The target is a DUF2960 family protein from Gammaproteobacteria.

Target sequence: MARIVRYTYKSETKEIPFSFREFHGPFEAAAAAEGIDISDFDTMLKQVEMASNNPGAVKDFRHSYFTKLGFSKVRFVKED

Starting nanobody, numbered sequentially along its chain: EVQLLESGGGEVQPGGSLRLSCAASGFTFDNYIDSWYRQAPGKQREWVSVIFDESSKQYAESVKGRFTISRDNAKNTLYLQMSSLRAEDTAVYYCARFDIENGRVTLQSWGQGTLVTVKP

Predicted structure:
């Protein structure tokens, strides 16, 4: 199933095609589109997942980390 | 020379409090993520807390409500305020800094650790 991800990176807003076959979610797709290696993020996320009983903590970690990388307004957008 | 130096560990009774410090030198505070980890004897190192900024902090479930991470940018120092300490908090505590440049972690720095022992 194809979807569109919209994101802002360092003041530039872009839209890219998205597939769950390739990526877990819009943040990971946005990083790949910018050529950003997120292997350190993946490692840290596993540690947070192991230490947390709260799915919201994982979501907040992902959001805060990608904000530090320079991303904002990362989301799926509707097609007409 | 880039260095992280932990201090403030020691022996404390259950229910007690300690404040750990992690002094950073050789850095400018620009774009980074700071964390605390701990390792008990014979166990894997585990994540304890992370600070992205003063409004964005997260904690391991085992320490939530008892530990507070903070940072003083003027002193280049990371803190972990620990309270209601329990025997299972006994570990060597490490601070870590992940410097970010152009969307990548370009330097990962670790301190040498400070021992916290919770004894009756």
């Amino acid at each position: 199933m194809a979807r569109i991800v919209r994101y802002t990176y360092k003041s530039e807003t872009k839209e890219i095609p998205f597939s769950f076959r390739e990526f877990h979610g819009p943040f990971e797709a946005a990083a790949a589109a910018e050529g950003i290696d997120i292997s350190d993020f993946d490692t840290m996320l596993k540690q947070v997942e192991m230490a947390s009983n709260n799915p919201g903590a994982v979501k907040d970690f992902r959001h805060s980390y990608f904000t530090k990388l320079g991303f904002s307004k990362v989301r799926f957008v509707k097609e007409d | 020379e880039v260095q992280l130096l932990e201090s403030g560990g020691g022996e404390v009774q259950p229910g007690g409090s300690l404040r750990l410090s992690c002094a950073a030198s050789g850095f400018t505070f620009d774009n980074y993520i700071d964390s605390w980890y701990r390792q008990a004897p014979g166990k894997q190192r585990e994540w304890v807390s992370v600070i992205f900024d003063e409004s964005s902090k997260q904690y391991a479930e085992s320490v939530k409500g008892r530990f507070t991470i903070s940072r003083d940018n003027a002193k280049n120092t990371l803190y972990l305020q620990m309270s209601s300490l329990r025997a299972e908090d006994t570990a060597v505590y490490y601070c870590a800094r992940f410097d970010i440049e152009n969307g990548r972690v370009t330097l990962q720095s670790w301190g040498q650790g400070t021992l916290v022992t919770v004894k009756p």

All structures and binding changes here are computed predictions, not laboratory observations.

Problem: Binder Gln58, in CDR2, lies against target Asp60 and Phe61 and hydrogen-bonds to the Asp60 backbone. Can you tell whether Q58E damages the interface?

Solution: Yes, predicted binding suffers greatly, and the mutant cannot be placed reliably on the target. The new carboxylate probably repels Asp60. The starting design remains the template, which changes only when a mutant improves on it.

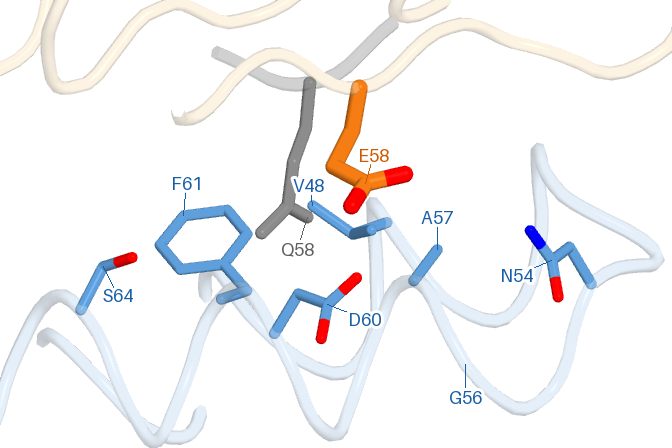
Q58E near target Asp60 and Phe61, with the old side chain gray, the new one orange and target residues blue. Only one of the repeated predictions is pictured each time, with dashes for its possible hydrogen bonds; only those that persist from model to model count as bonds in the text.

Problem: Methionine is about as long as binder Gln58 but lacks the amide that bonds to target Asp60. Is binding worse or better with Q58M?

Solution: Neither; predicted binding is about unchanged, so the template stays. Met58 touches target Ala57, Asp60 and Phe61, and its nonpolar contact may offset the lost hydrogen bond.

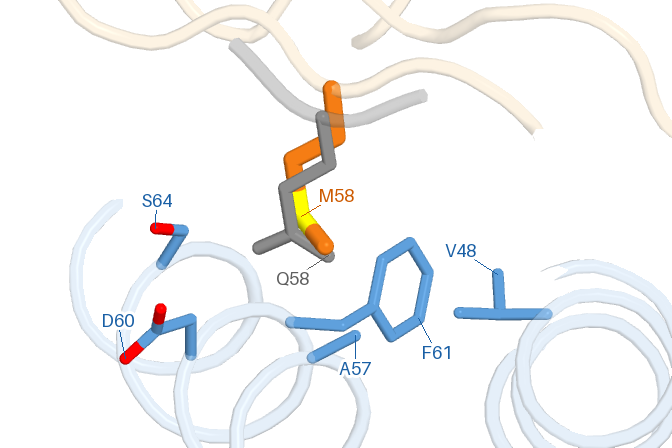
Q58M beside target Ala57, Asp60 and Phe61.

Problem: Q58W puts a large aromatic ring where binder Gln58 meets target Asp60 and Phe61. Should it be avoided?

Solution: Yes, modelled binding drops. Trp58 keeps both neighbours, reaches target Ser64 and bonds to the backbone of target Ala57. However, binder Ser56 loses its hydrogen bond to Ser64, and binder Ile100 leaves target Leu69, suggesting that the bulk disturbs the surrounding fit.

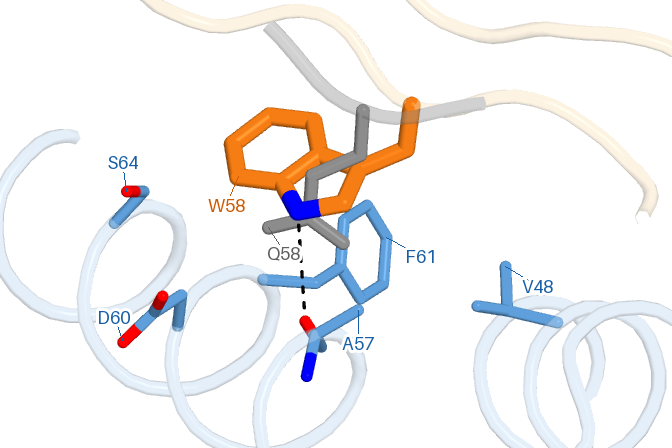
Q58W among target Ala57, Asp60, Phe61 and Ser64.

Problem: Binder Ile100, in CDR3, rests against target Lys68 and Leu69. Does I100D favour binding or disfavour it?

Solution: It strongly disfavours predicted binding, and no dependable bound arrangement emerges. Although aspartate might seem a partner for lysine, Leu69 and the hydrocarbon stem of Lys68 probably call for a nonpolar neighbour.

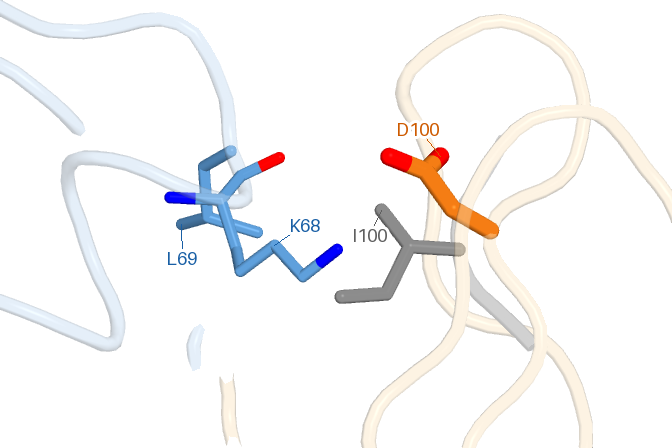
I100D laid onto the template's pose, by target Lys68 and Leu69.

Problem: Q58N keeps the amide of binder Gln58, which contacts target Asp60 and Phe61, on a shorter chain. What verdict describes the consequence for binding?

Solution: Decline, the prediction says. Asn58 touches only Phe61, apparently lacking the reach to engage Asp60.

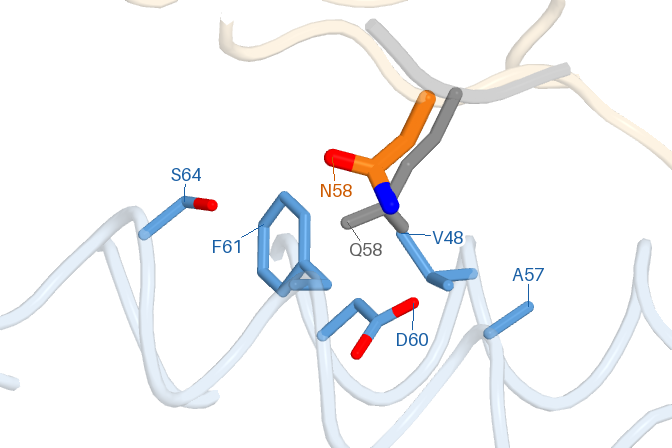
Q58N with target Asp60 and Phe61.

Problem: Binder Asn31, in CDR1, hydrogen-bonds to both the backbone and the side chain of target Lys68. Does N31W damage the interface?

Solution: Yes, binding is expected to suffer badly. The mutant's placement is too uncertain to assign contacts, but a bulky indole probably cannot reproduce the small amide's hydrogen bonds.

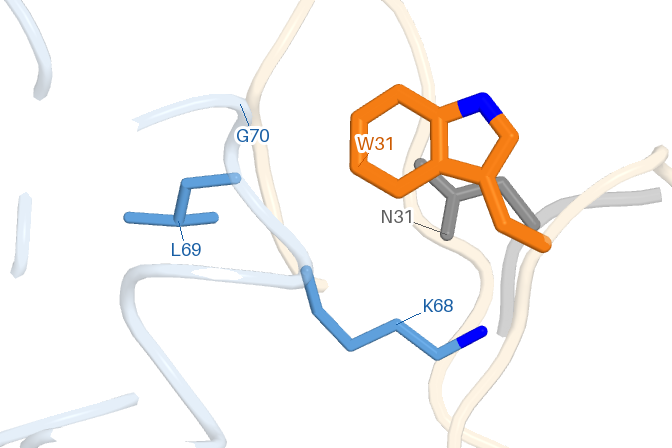
N31W laid onto the template's pose, near target Lys68, Leu69 and Gly70.

Problem: Q58L sets a branched hydrocarbon where binder Gln58 bonds to target Asp60 and touches target Phe61. Is binding worse or better?

Solution: Better, by prediction, and this mutant becomes the template. Leu58 contacts both residues without the hydrogen bond, while binder Glu61 trades target Asn53 for Ser52. A compact hydrophobic fit beside Phe61 seems to matter more than that bond.

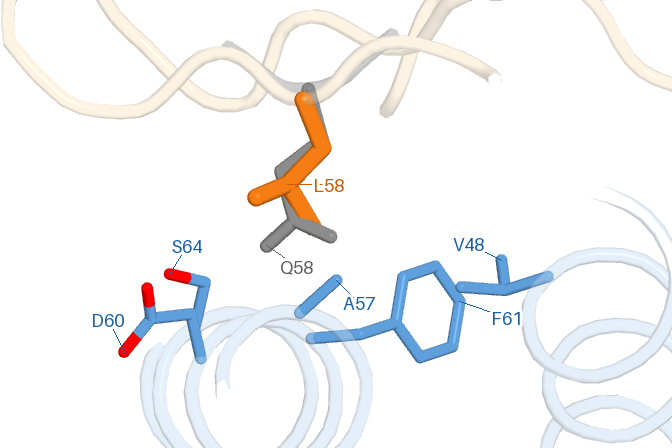
Q58L alongside target Asp60 and Phe61.

Problem: In the Leu58 template, binder Ile100 still leans on target Lys68 and Leu69. Should I100D be avoided here?

Solution: Yes, computed binding drops sharply. Asp100 finds no lasting partner, and binder Asn31 and Tyr32 lose their hydrogen bonds to Lys68. Contacts gained elsewhere, with target Asp40, Phe41 and Ser52, do not compensate. A nonpolar residue here may help position Lys68 for CDR1.

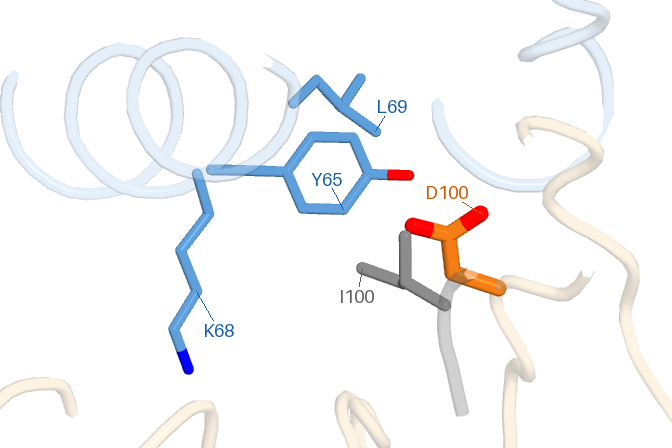
I100D with target Tyr65, Lys68 and Leu69.

Problem: Binder Asn102, in CDR3, only grazes target Tyr9 and Lys10. Does N102G favour binding or disfavour it?

Solution: It disfavours binding in the model. Gly102 makes no consistent contact, and binder Phe52 no longer rests against target Lys68. Glycine may make the loop too flexible.

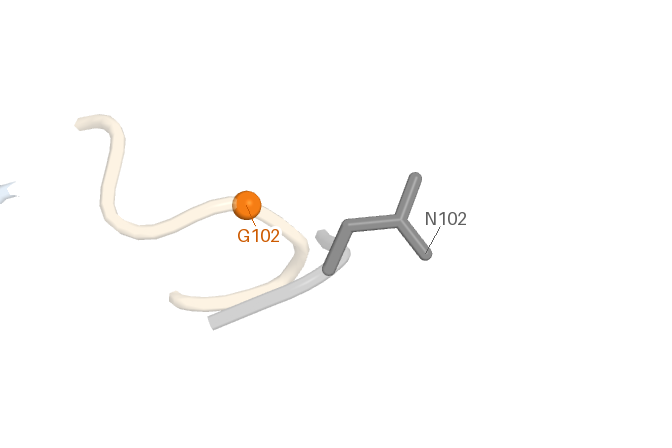
N102G with the old binder laid onto the new pose and no target residue near enough to draw.

Problem: Binder Leu58 sits against target Asp60 and Phe61. How would you describe the binding consequence of L58F?

Solution: Decline, as computed. Phe58 adds contact with target Ser64, but binder Ser56 loses its hydrogen bond to that residue. As with tryptophan, the ring seems to crowd its neighbours.

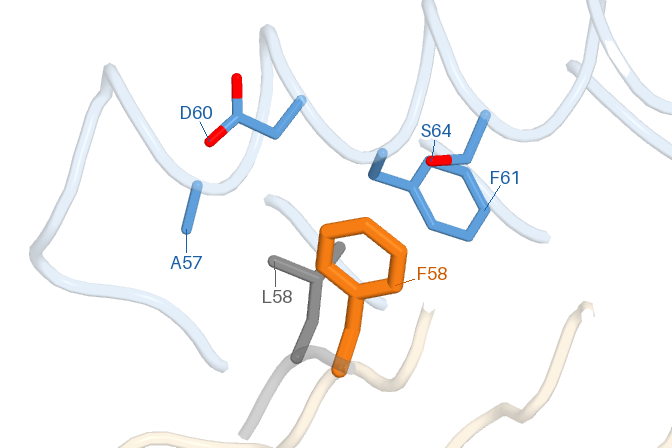
L58F beside target Asp60, Phe61 and Ser64.

Problem: I100L moves the branch point of binder Ile100, which touches target Lys68 and Leu69. Can you tell whether it damages the interface?

Solution: It appears not to; predicted binding holds, and the template keeps Ile100. Leu100 retains only Lys68. Binder Ile33 loses contact with that lysine, but the like-charged binder Arg71 is no longer close to it, so small losses and gains may cancel.

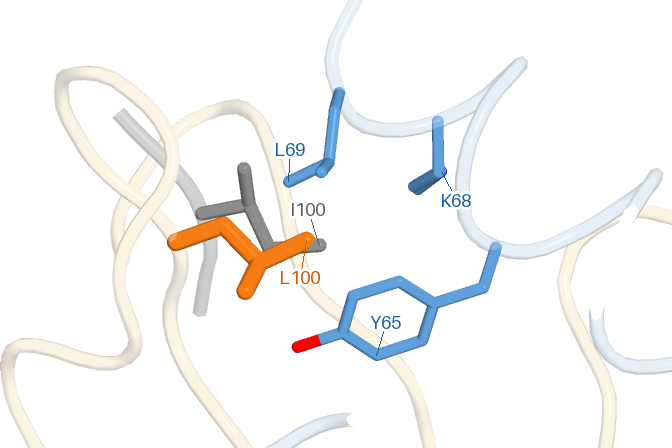
I100L near target Tyr65, Lys68 and Leu69.

Problem: Binder Asn31 holds the backbone and side chain of target Lys68 through hydrogen bonds. Is binding worse or better with N31D?

Solution: Worse, according to the model. Asp31 forms a salt bridge with Lys68, but the original hydrogen bonds disappear, as does the packing of binder Phe52 against that lysine. An amide can both donate and accept hydrogen bonds, which apparently outweighs charge attraction here.

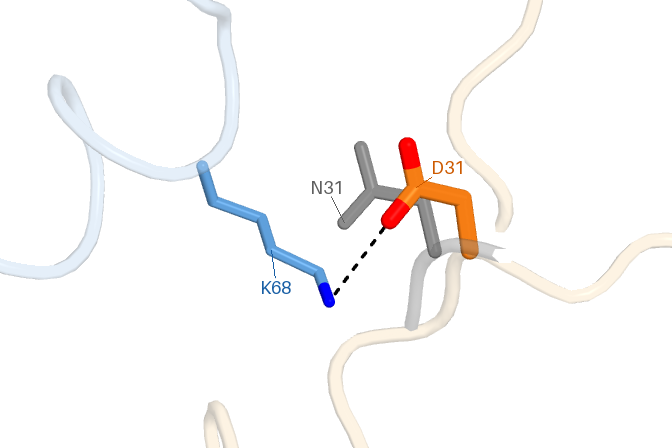
N31D next to target Lys68.

Problem: Binder Phe98, in CDR3, makes a hydrophobic contact with target Met44. Should F98R be avoided?

Solution: No, it boosts predicted binding and joins Q58L in the template. Arg98 keeps Met44 and adds a salt bridge with target Asp40, while binder Val50 switches from target Phe61 to Met44. Arginine probably suits this mixed surface by offering a hydrocarbon stem to methionine and a charged tip to aspartate.

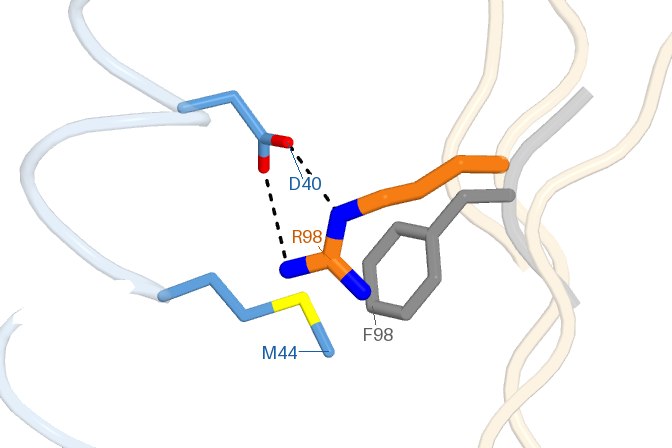
F98R with target Asp40 and Met44.

Problem: Binder Tyr32, in CDR1, hydrogen-bonds through its own backbone to target Lys68. Does Y32E favour binding or disfavour it?

Solution: It heavily disfavours modelled binding. Glu32 merely brushes Lys68, and the bond is gone. Even a backbone contact can depend on the side chain, perhaps here because the tyrosine ring supports the loop's shape.

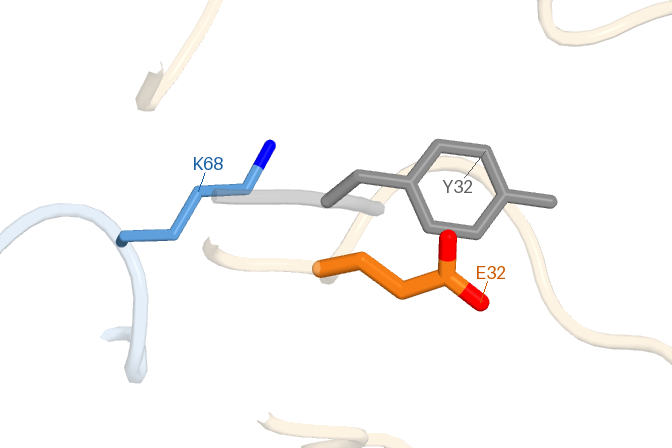
Y32E beside target Lys68.

Problem: Binder Glu101, in CDR3, has no persistent contact with the target. Which verdict describes the effect of E101P on binding?

Solution: Decline, and the predicted loss is large. Pro101 likewise has no stable target partner, and binder Val50 loses target Met44. These contacts hardly explain so large an effect; proline may distort the loop that carries Arg98 and Ile100.

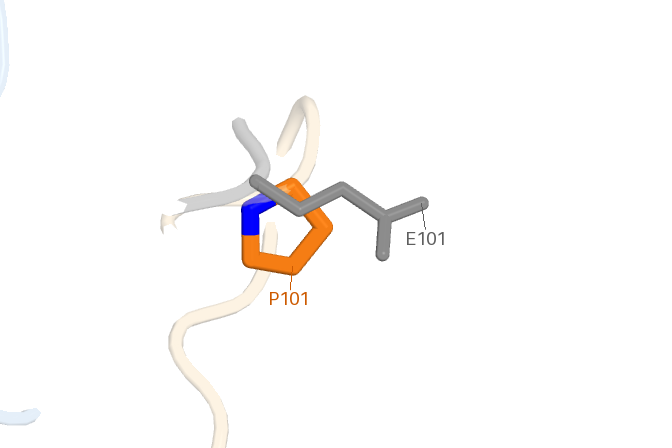
E101P, with no target residue close enough to show.

Problem: With Arg98 in the template, binder Leu58 still meets target Asp60 and Phe61. Does L58F damage this interface?

Solution: Yes, binding is predicted to suffer. Phe58 also reaches target Val48, but the binder shifts. Despite new contacts elsewhere, binder Asn31 loses its bond to the target Lys68 backbone, and binder Tyr37 its bond to target Gln47. The ring again seems too bulky.

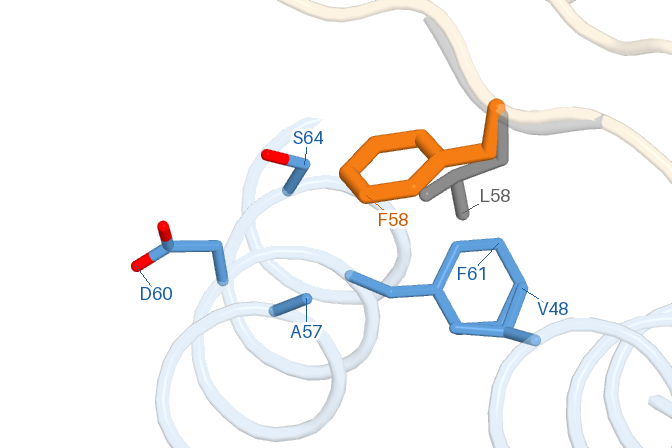
L58F near target Val48, Asp60 and Phe61, with the old binder laid onto the new pose.

Problem: Binder Phe52, in CDR2, nestles among target Phe61, Ser64, Tyr65 and Lys68, and its backbone bonds to that lysine. Is binding worse or better with F52Q?

Solution: Worse, the computation suggests. Gln52 bonds to the Phe61 backbone and still touches Tyr65 and Lys68, but the binder repositions, and its Asn31 and Tyr32 lose their bonds to Lys68. The aromatic ring probably helps seat the binder on this helix.

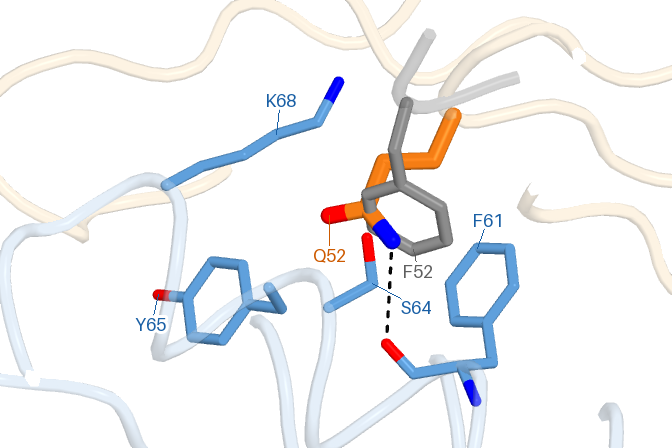
F52Q among target Phe61, Ser64, Tyr65 and Lys68.

Problem: Binder Val50, in CDR2, touches target Met44. Should the replacement V50L be avoided?

Solution: Yes, expected binding drops. Leu50 contacts target Phe61 instead of Met44, and the longer side chain may fit this space less well.

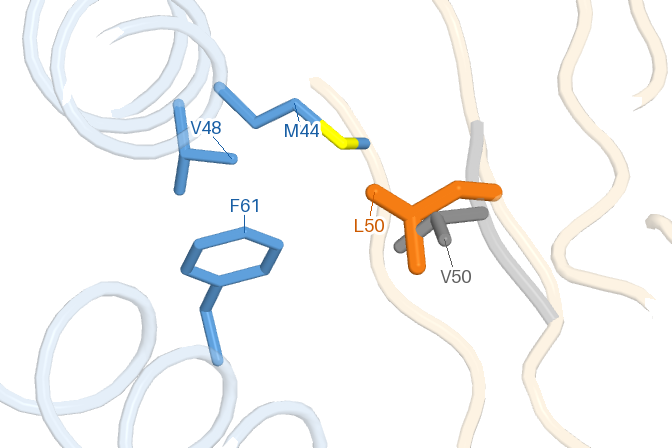
V50L with target Met44, Val48 and Phe61.

The best design overall is Q58L+F98R, which has a confidently modelled interface and is predicted to bind far better than the starting nanobody.

Final sequence: EVQLLESGGGEVQPGGSLRLSCAASGFTFDNYIDSWYRQAPGKQREWVSVIFDESSKLYAESVKGRFTISRDNAKNTLYLQMSSLRAEDTAVYYCARRDIENGRVTLQSWGQGTLVTVKP

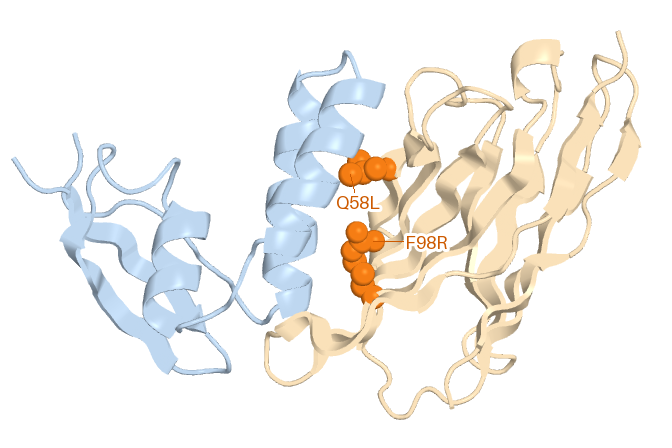
The whole final complex, with the target pale blue, the binder pale orange and the Q58L+F98R side chains as orange spheres.

The predictions favour a binder that covers this target's helices with well-sized nonpolar side chains and a few precise polar contacts. At binder position 58, leucine suits target Asp60 and Phe61 best, ahead of glutamine and methionine. At position 98, arginine serves both target Met44 and Asp40. Between these patches, the preferred binder residues are a small Val50 and an aromatic Phe52.

Target Lys68 appears to be a central anchor, held by the amide of binder Asn31, the backbone of Tyr32 and isoleucine or leucine at position 100. Binder Tyr37 bonds to target Gln47, binder Trp47 covers target Gln47, Val48 and Ala51, and binder Ser56 bonds to target Ser64, although no replacement tests these positions.

In the binder, the predictions argue against acids at 31, 32, 58 and 100, even beside a lysine. They also disfavour tryptophan at 31, aromatic rings or the short asparagine at 58, leucine at 50 and glutamine at 52. Proline at 101 and glycine at 102 are best avoided too, since loop residues that scarcely meet the target may still position those that do.